# Nanobody substitutions against a glutaredoxin domain-containing protein

The target is a glutaredoxin domain-containing protein from Candidatus Omnitrophica bacterium 4484_70.2.

Target sequence: MTNLKKDIYLKLMEEIILFSGEGCPACDEVKKHLKNPSRIKIVDVTKDEDYARLAFENDILAIPTVAIKTSDGIKKCELKFEGNTVKAKCGNKEIIL

Starting nanobody, numbered sequentially along the chain: QVQLQESGGGLVQPGGSLRLSCAASGDISSILFLGWYRQSPGKQRELVATIFGSGITFHVYSVKGRFTISRENAKNAWYLQMNSLKPEDTGVYYCHAYSSRSGESWGQGTQVTVSS

Predicted starting complex, target first:
């Protein structure tokens, strides 16, 4: 796979977003247990109004919340803790975070 | 500078309600966002809810559906409506504002005690 084809493939992948904020112990607990933090876009909705508006417009009103962004929009996921692993259930799909 | 004064705390039974108020004075037009924080004995101060000047709001999950942050535009006042209170909500509640000109300001805090 050439670097250009890899770049196109990565742009087509789902983007995983963690909506969080400072001073939020539940948010800190999620961050502490991430196995793939480089794959997760962590945003602060208490200080970054652009991401706050994105979440708000998609009925994401509480933190921490994980969502998957695709070309079709944003899908809110359910967070699950299993031991030291945190997972996101997004409809029928389950992702290790 | 921005000055903040909280009110509305008190003693309430589990399942009860309280409304906290935060009155702001000074350079109010510079406030970009305002939040409520709380501190329980022996713990660090933690975020409860925040509101932007645009009206966009967020709550931490532990209070979702029970607490609502709001603003009354005409009075330069912000509120935290606290419903279905639990003993774990006990603590000192602080109003916090961030000003584009003077940075952050904190109120003195108001005690909320949820106990049977």
């Amino acid at each position: 796979m050439t670097n250009l084809k890899k770049d196109i493939y990565l742009k087509l992948m789902e983007e995983i977003i963690l909506f969080s904020g400072e001073g939020c112990p539940a948010c800190d607990e999620v961050k502490k247990h991430l196995k793939n933090p480089s794959r997760i876009k962590i945003v602060d909705v208490t200080k970054d109004e652009d991401y706050a508006r994105l979440a708000f417009e998609n009925d994401i009103l509480a933190i921490p919340t994980v969502a998957i962004k695709t070309s079709d929009g944003i899908k809110k996921c359910e967070l699950k803790f299993e031991g030291n692993t945190v997972k996101a259930k997004c409809g029928n799909k389950e992702i290790i975070l | 500078q921005v000055q903040l004064q909280e009110s509305g705390g008190g003693l309430v039974q589990p399942g009860g309600s309280l409304r906290l108020s935060c009155a702001a004075s000074g350079d109010i037009s510079s406030i970009l966002f305002l939040g409520w924080y709380r501190q329980s004995p022996g713990k660090q101060r933690e975020l409860v809810a925040t509101i932007f000047g645009s009206g966009i709001t967020f709550h931490v999950y532990s209070v979702k559906g029970r607490f609502t942050i709001s603003r009354e535009n005409a009075k330069n006042a912000w509120y935290l409506q606290m419903n279905s209170l639990k003993p774990e909500d006990t603590g000192v509640y602080y109003c916090h504002a961030y000003s584009s000109r003077s940075g952050e300001s904190w109120g003195q805090g108001t005690q909320v005690t949820v106990s049977s």

All structures and binding outcomes here are computed predictions, and none has been measured.

## CDR2 and the target helix

Binder Phe52 rests against target Val45, Thr46, Lys47, Glu49 and Ala52. Does F52L weaken the interaction?

Result: Yes, the predicted interaction is far weaker, and the starting design remains the running best. No reliable bound arrangement emerges, suggesting that in this setting leucine cannot replace the ring's broad contact.

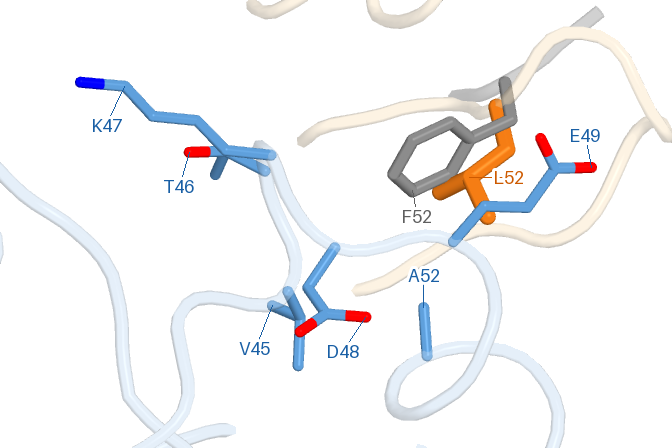
F52L, with the old side chain gray, the new one orange, and target Val45 through Glu49 and Ala52 blue. Here and below, any dashes link polar atoms that lie close in one sampled model; some don't hold up in repeat predictions, and the text doesn't count them.

Near Phe52, binder Ile56 touches target Ala52, Arg53 and Phe56. What happens to binding in the F52R/I56T design?

Result: It likely drops sharply, and the complex cannot be modelled with confidence. Losing two hydrophobic side chains may be responsible, but their effects cannot be separated.

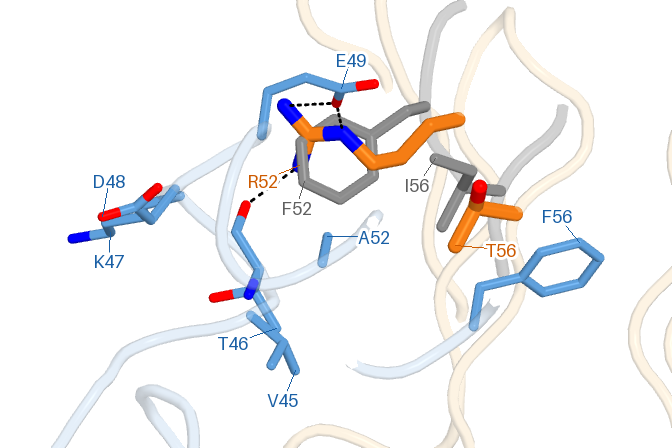
F52R/I56T beside target Val45 through Glu49, Ala52 and Phe56.

Binder Phe58 contacts target Val45, Ala52, Ala55 and Leu61. Is the F58I design at least as good as the running best?

Result: Yes, it is predicted to be far better and becomes the running best. Ile58 meets target Val45 and Ile63, while binder Leu47 gains contact with target Thr46. The smaller, branched side chain may let the surfaces settle together.

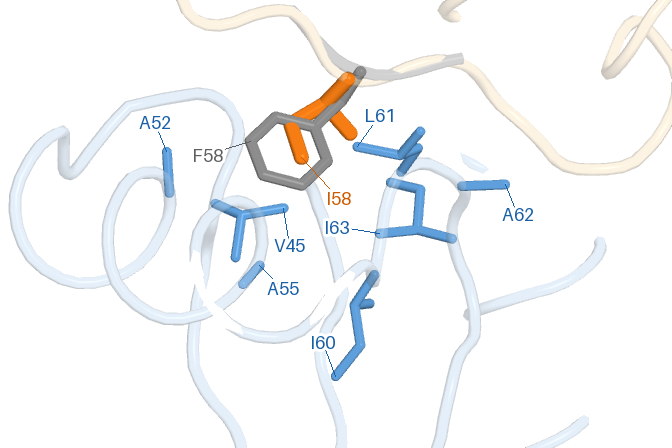
F58I among target Val45, Ala52, Ala55 and Ile60 through Ile63.

## CDR1 and the interface rim

Binder Leu32 makes no consistent target contact. Does L32R weaken the interaction?

Result: No, the predicted interaction tightens, and L32R is carried forward. Arg32 has no consistent partner either, so direct contacts do not explain the gain.

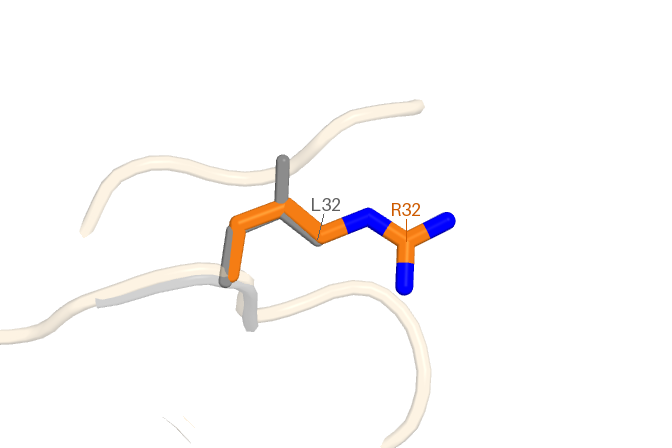
L32R, with no target residue near enough to draw.

Binder Phe33 lies against target Lys47, while binder Gly53 has no lasting target contact. What happens to binding with F33Q/G53D?

Result: It likely stays put, and the pair is not kept. Gln33 hydrogen-bonds to the backbone of target Thr46, and Asp53 finds no regular partner. Binder Leu47 loses target Thr46, and binder Phe52 loses target Lys47 and Asp48, so the new bond may offset lost packing.

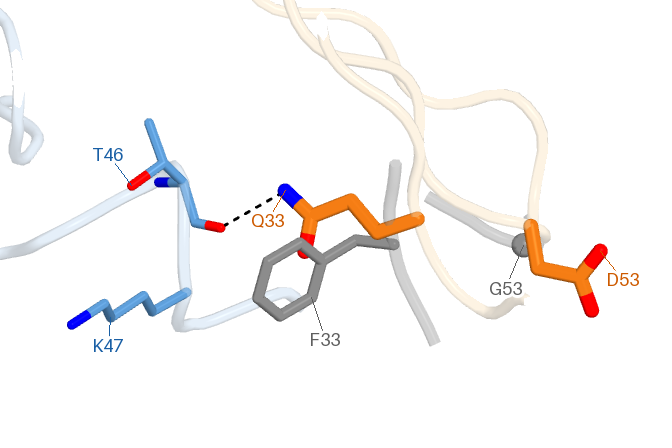
F33Q/G53D with target Thr46 and Lys47.

## CDR2 between the target loops

Binder Thr50 sits against target Thr46. Does the T50D design at least match the running best?

Result: No, it is predicted to fall far short. Asp50 still touches target Thr46, but probably pays to shed water from a charge that threonine cannot balance.

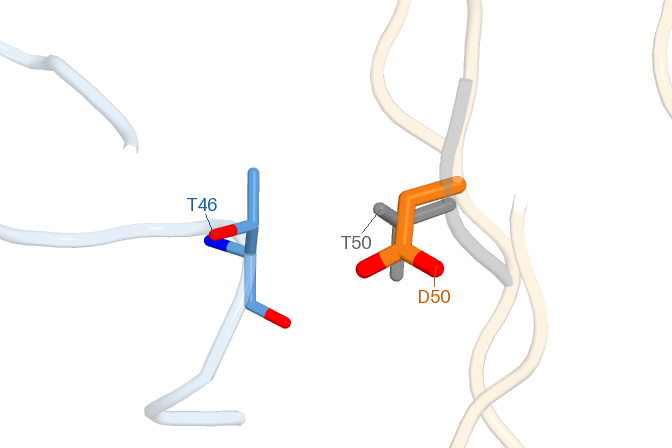
T50D next to target Thr46.

Binder Thr57 only grazes target Leu61. Does T57K weaken the interaction?

Result: No, the modelled interaction is essentially unaffected, and Thr57 stays. Lysine makes the same glancing contact, and its flexible side chain may leave the charge in water.

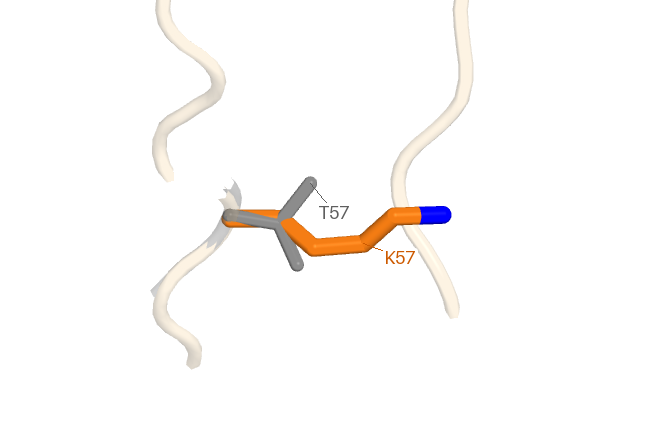
T57K, with no target residue within drawing distance.

Binder Phe52 now covers target Val45 through Glu49 and Ala52, while binder Gly55 has no regular partner. What happens to binding with F52L/G55K?

Result: It likely goes up, and this design becomes the running best. Leu52 touches only target Glu49, and Lys55 brushes target Phe56. Binder Ser54 loses its hydrogen bond to target Glu49, but binder Arg32 forms a salt bridge there, and binder Phe33 reaches target Val45.

The smaller leucine may make room for Arg32, which is absent from the first F52L design. However, Ile58 and Lys55 also differ between the two, so no single substitution earns the credit.

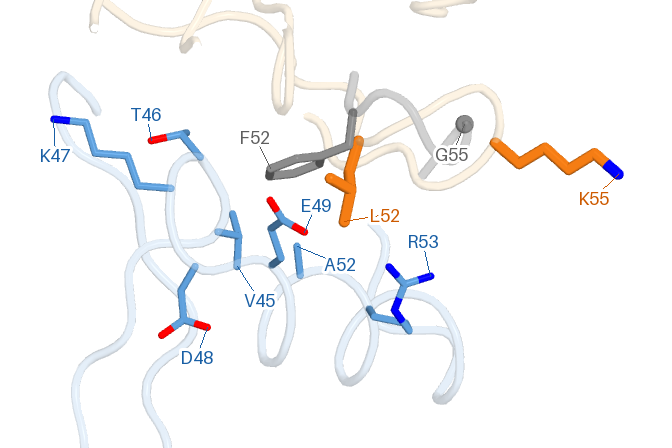
F52L/G55K beside target Val45 through Glu49, Ala52 and Arg53.

Binder Leu52 leans on target Glu49. Does the L52P design hold its own against the running best?

Result: No, predicted binding is far worse, with no dependable bound structure. Proline restricts the backbone and lacks an amide hydrogen, which may distort CDR2.

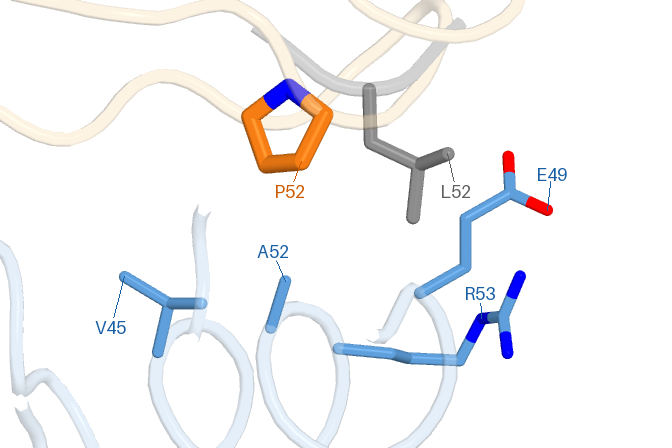
L52P with target Val45, Glu49, Ala52 and Arg53.

Binder Thr57 now lightly touches target Phe56 and Leu61. Does T57I weaken the interaction?

Result: Yes, it greatly weakens the predicted interaction. Ile57 keeps those faint contacts, but binder Ile58 loses target Ile63, and binder Glu104 approaches the similarly negative target Glu22. Since lysine is tolerated earlier, the branched, nonpolar side chain may be shifting how the binder sits.

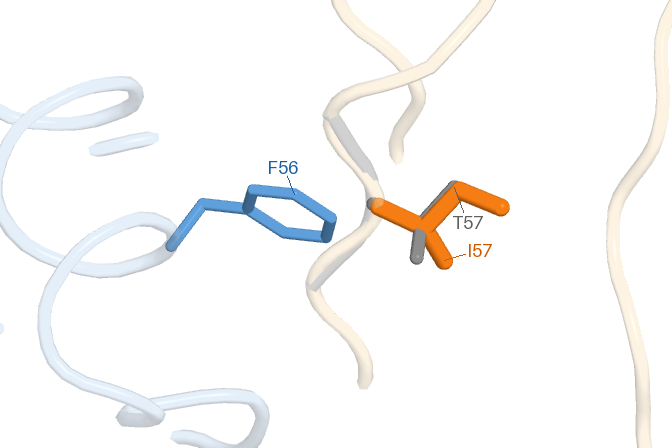
T57I near target Phe56.

Binder Thr50 now contacts target Val45 and Thr46, and binder Lys55 skims target Phe56. What happens to binding with T50S/K55A?

Result: It likely goes down. Ser50 retains only target Thr46, while Ala55 still skims target Phe56. Binder Phe33 loses target Val45, and binder Ile58 trades target Ala52 for Leu61. Looser packing around target Val45 is a plausible cause, though either substitution could contribute.

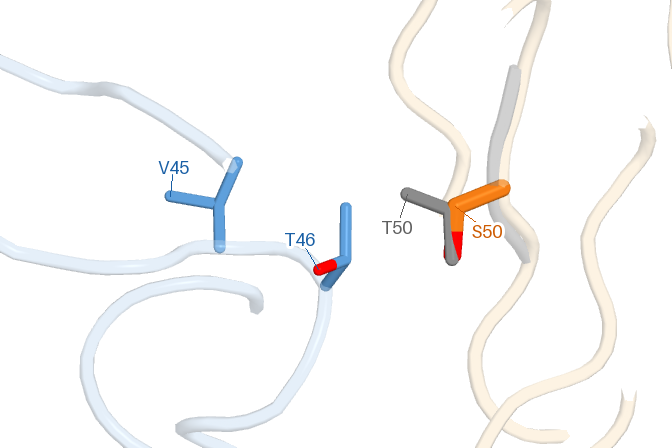
T50S beside target Val45 and Thr46.

## CDR1 and CDR2 around target Val45 to Phe56

Binder Phe33 now spans target Val45 through Glu49 and Ala52, sharing target Val45 and Thr46 with binder Thr50. Is F33M/T50R at least as good as the running best?

Result: No, it is predicted to fall far short, and the binder's placement becomes uncertain. Losing the ring, crowding a long charged side chain into position 50, or both could be responsible.

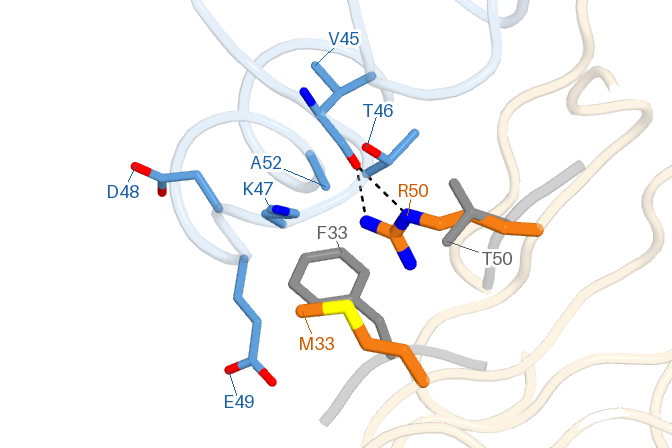
F33M/T50R with target Val45 through Glu49 and Ala52.

Binder Leu52 touches target Glu49, and binder Ile56 meets target Ala52, Arg53 and Phe56. Does L52V/I56Y weaken the interaction?

Result: Yes, the computed interaction is much weaker. Val52 adds target Thr46 and Ala52, and Tyr56 adds target Glu49. Yet binder Arg32 stops packing against target Glu49, and binder Phe33 loses target Val45 and Thr46. The pair may gain its contacts by displacing CDR1.

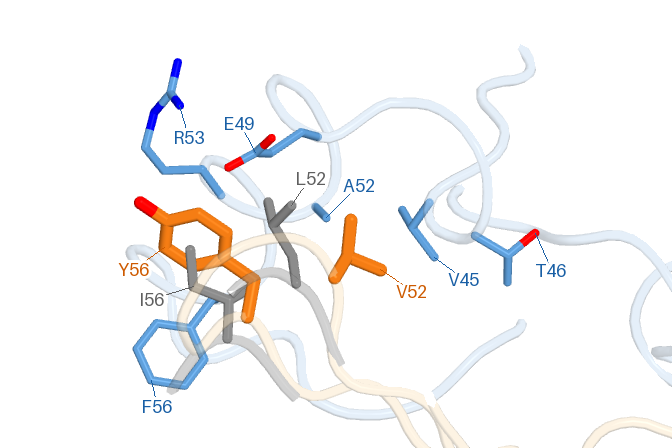
L52V/I56Y among target Val45, Thr46, Glu49, Ala52, Arg53 and Phe56.

Binder Ile56 lies on the target helix at Ala52, Arg53 and Phe56. What happens to binding with I56L?

Result: It likely goes down. Leu56 keeps the same partners, but binder Ile58 loses target Ala52. Moving the side chain's branch point may disturb how these neighbors fit together.

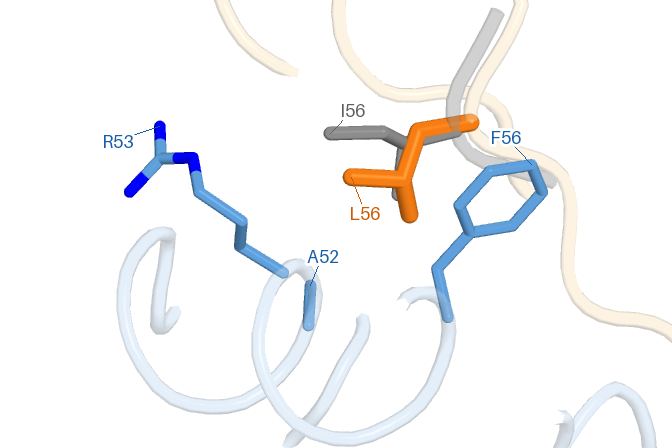
I56L against target Ala52, Arg53 and Phe56.

Binder Arg32 lies against target Glu49 and forms a salt bridge with it. Does R32W at least match the running best?

Result: No, its predicted binding falls short. Trp32 has no lasting target contact, and the salt bridge between binder Glu104 and target Lys47 also disappears. Aromatic bulk appears to be a poor replacement for charge here.

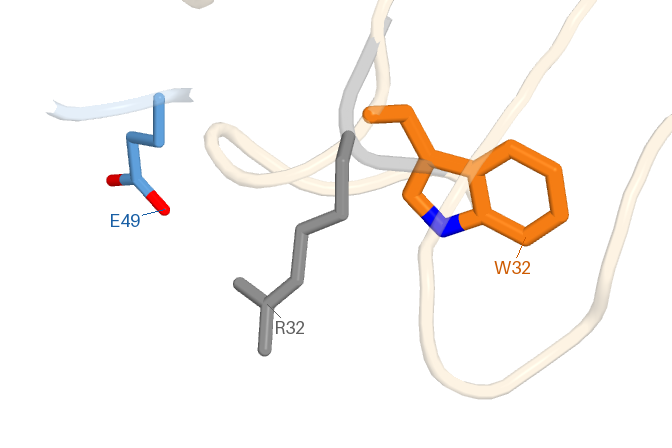
R32W near target Glu49.

Binder Thr50 rests on target Val45 and Thr46. Does T50V weaken the interaction?

Result: No, the predicted interaction is essentially unaffected, and Thr50 stays. Val50 touches only target Thr46, and binder Glu104 loses its salt bridge to target Lys47. Valine resembles threonine in shape, suggesting that a compact, uncharged side chain matters more than the hydroxyl.

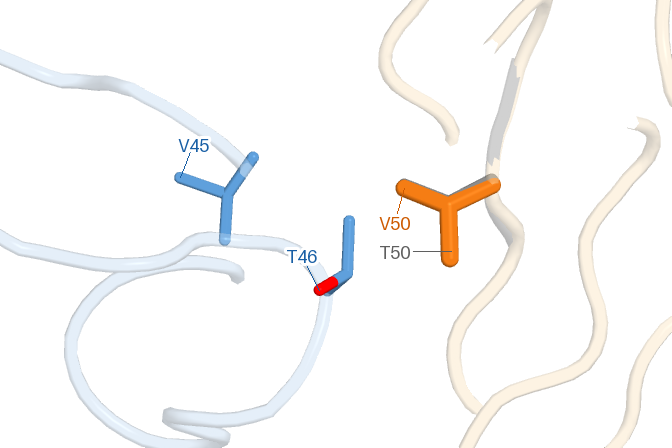
T50V beside target Val45 and Thr46.

## The whole interface

The best design overall carries L32R/F52L/G55K/F58I. It is predicted to bind far better than the starting nanobody, with a confidently modelled interface.

Final sequence: QVQLQESGGGLVQPGGSLRLSCAASGDISSIRFLGWYRQSPGKQRELVATILGSKITIHVYSVKGRFTISRENAKNAWYLQMNSLKPEDTGVYYCHAYSSRSGESWGQGTQVTVSS

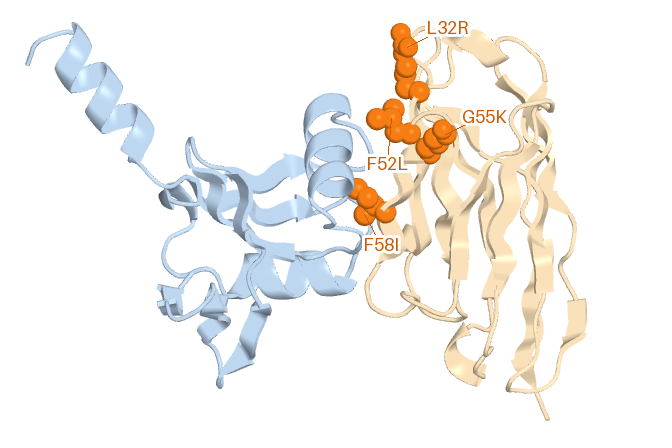
The final complex, with the target pale blue, the binder pale orange and side chains that differ from the start as orange spheres.

The predictions favor well-fitted hydrophobic side chains: binder Ile58 against target Val45, Ala52, Ala62 and Ile63, and binder Ile56 on the helix. Binder Phe33 covers target Val45 through Glu49, although glutamine is tolerated in an earlier paired substitution. Binder position 50 suits threonine or valine. At the rim, the predictions favor binder Arg32 opposite target Glu49, with Leu52 and Lys55 as a pair in that setting.

Backbone hydrogen bonds from binder Leu47, His59 and Tyr61 hold the target loops at Gly23, Leu61 and Ile63, though side-chain preferences at those binder positions are untested.

On the binder, the predictions disfavor charge at position 50, proline at 52, leucine at 56, isoleucine at 57, phenylalanine at 58 and tryptophan at 32. They favor side chains that fit their own patch while leaving their neighbors room to reach the target.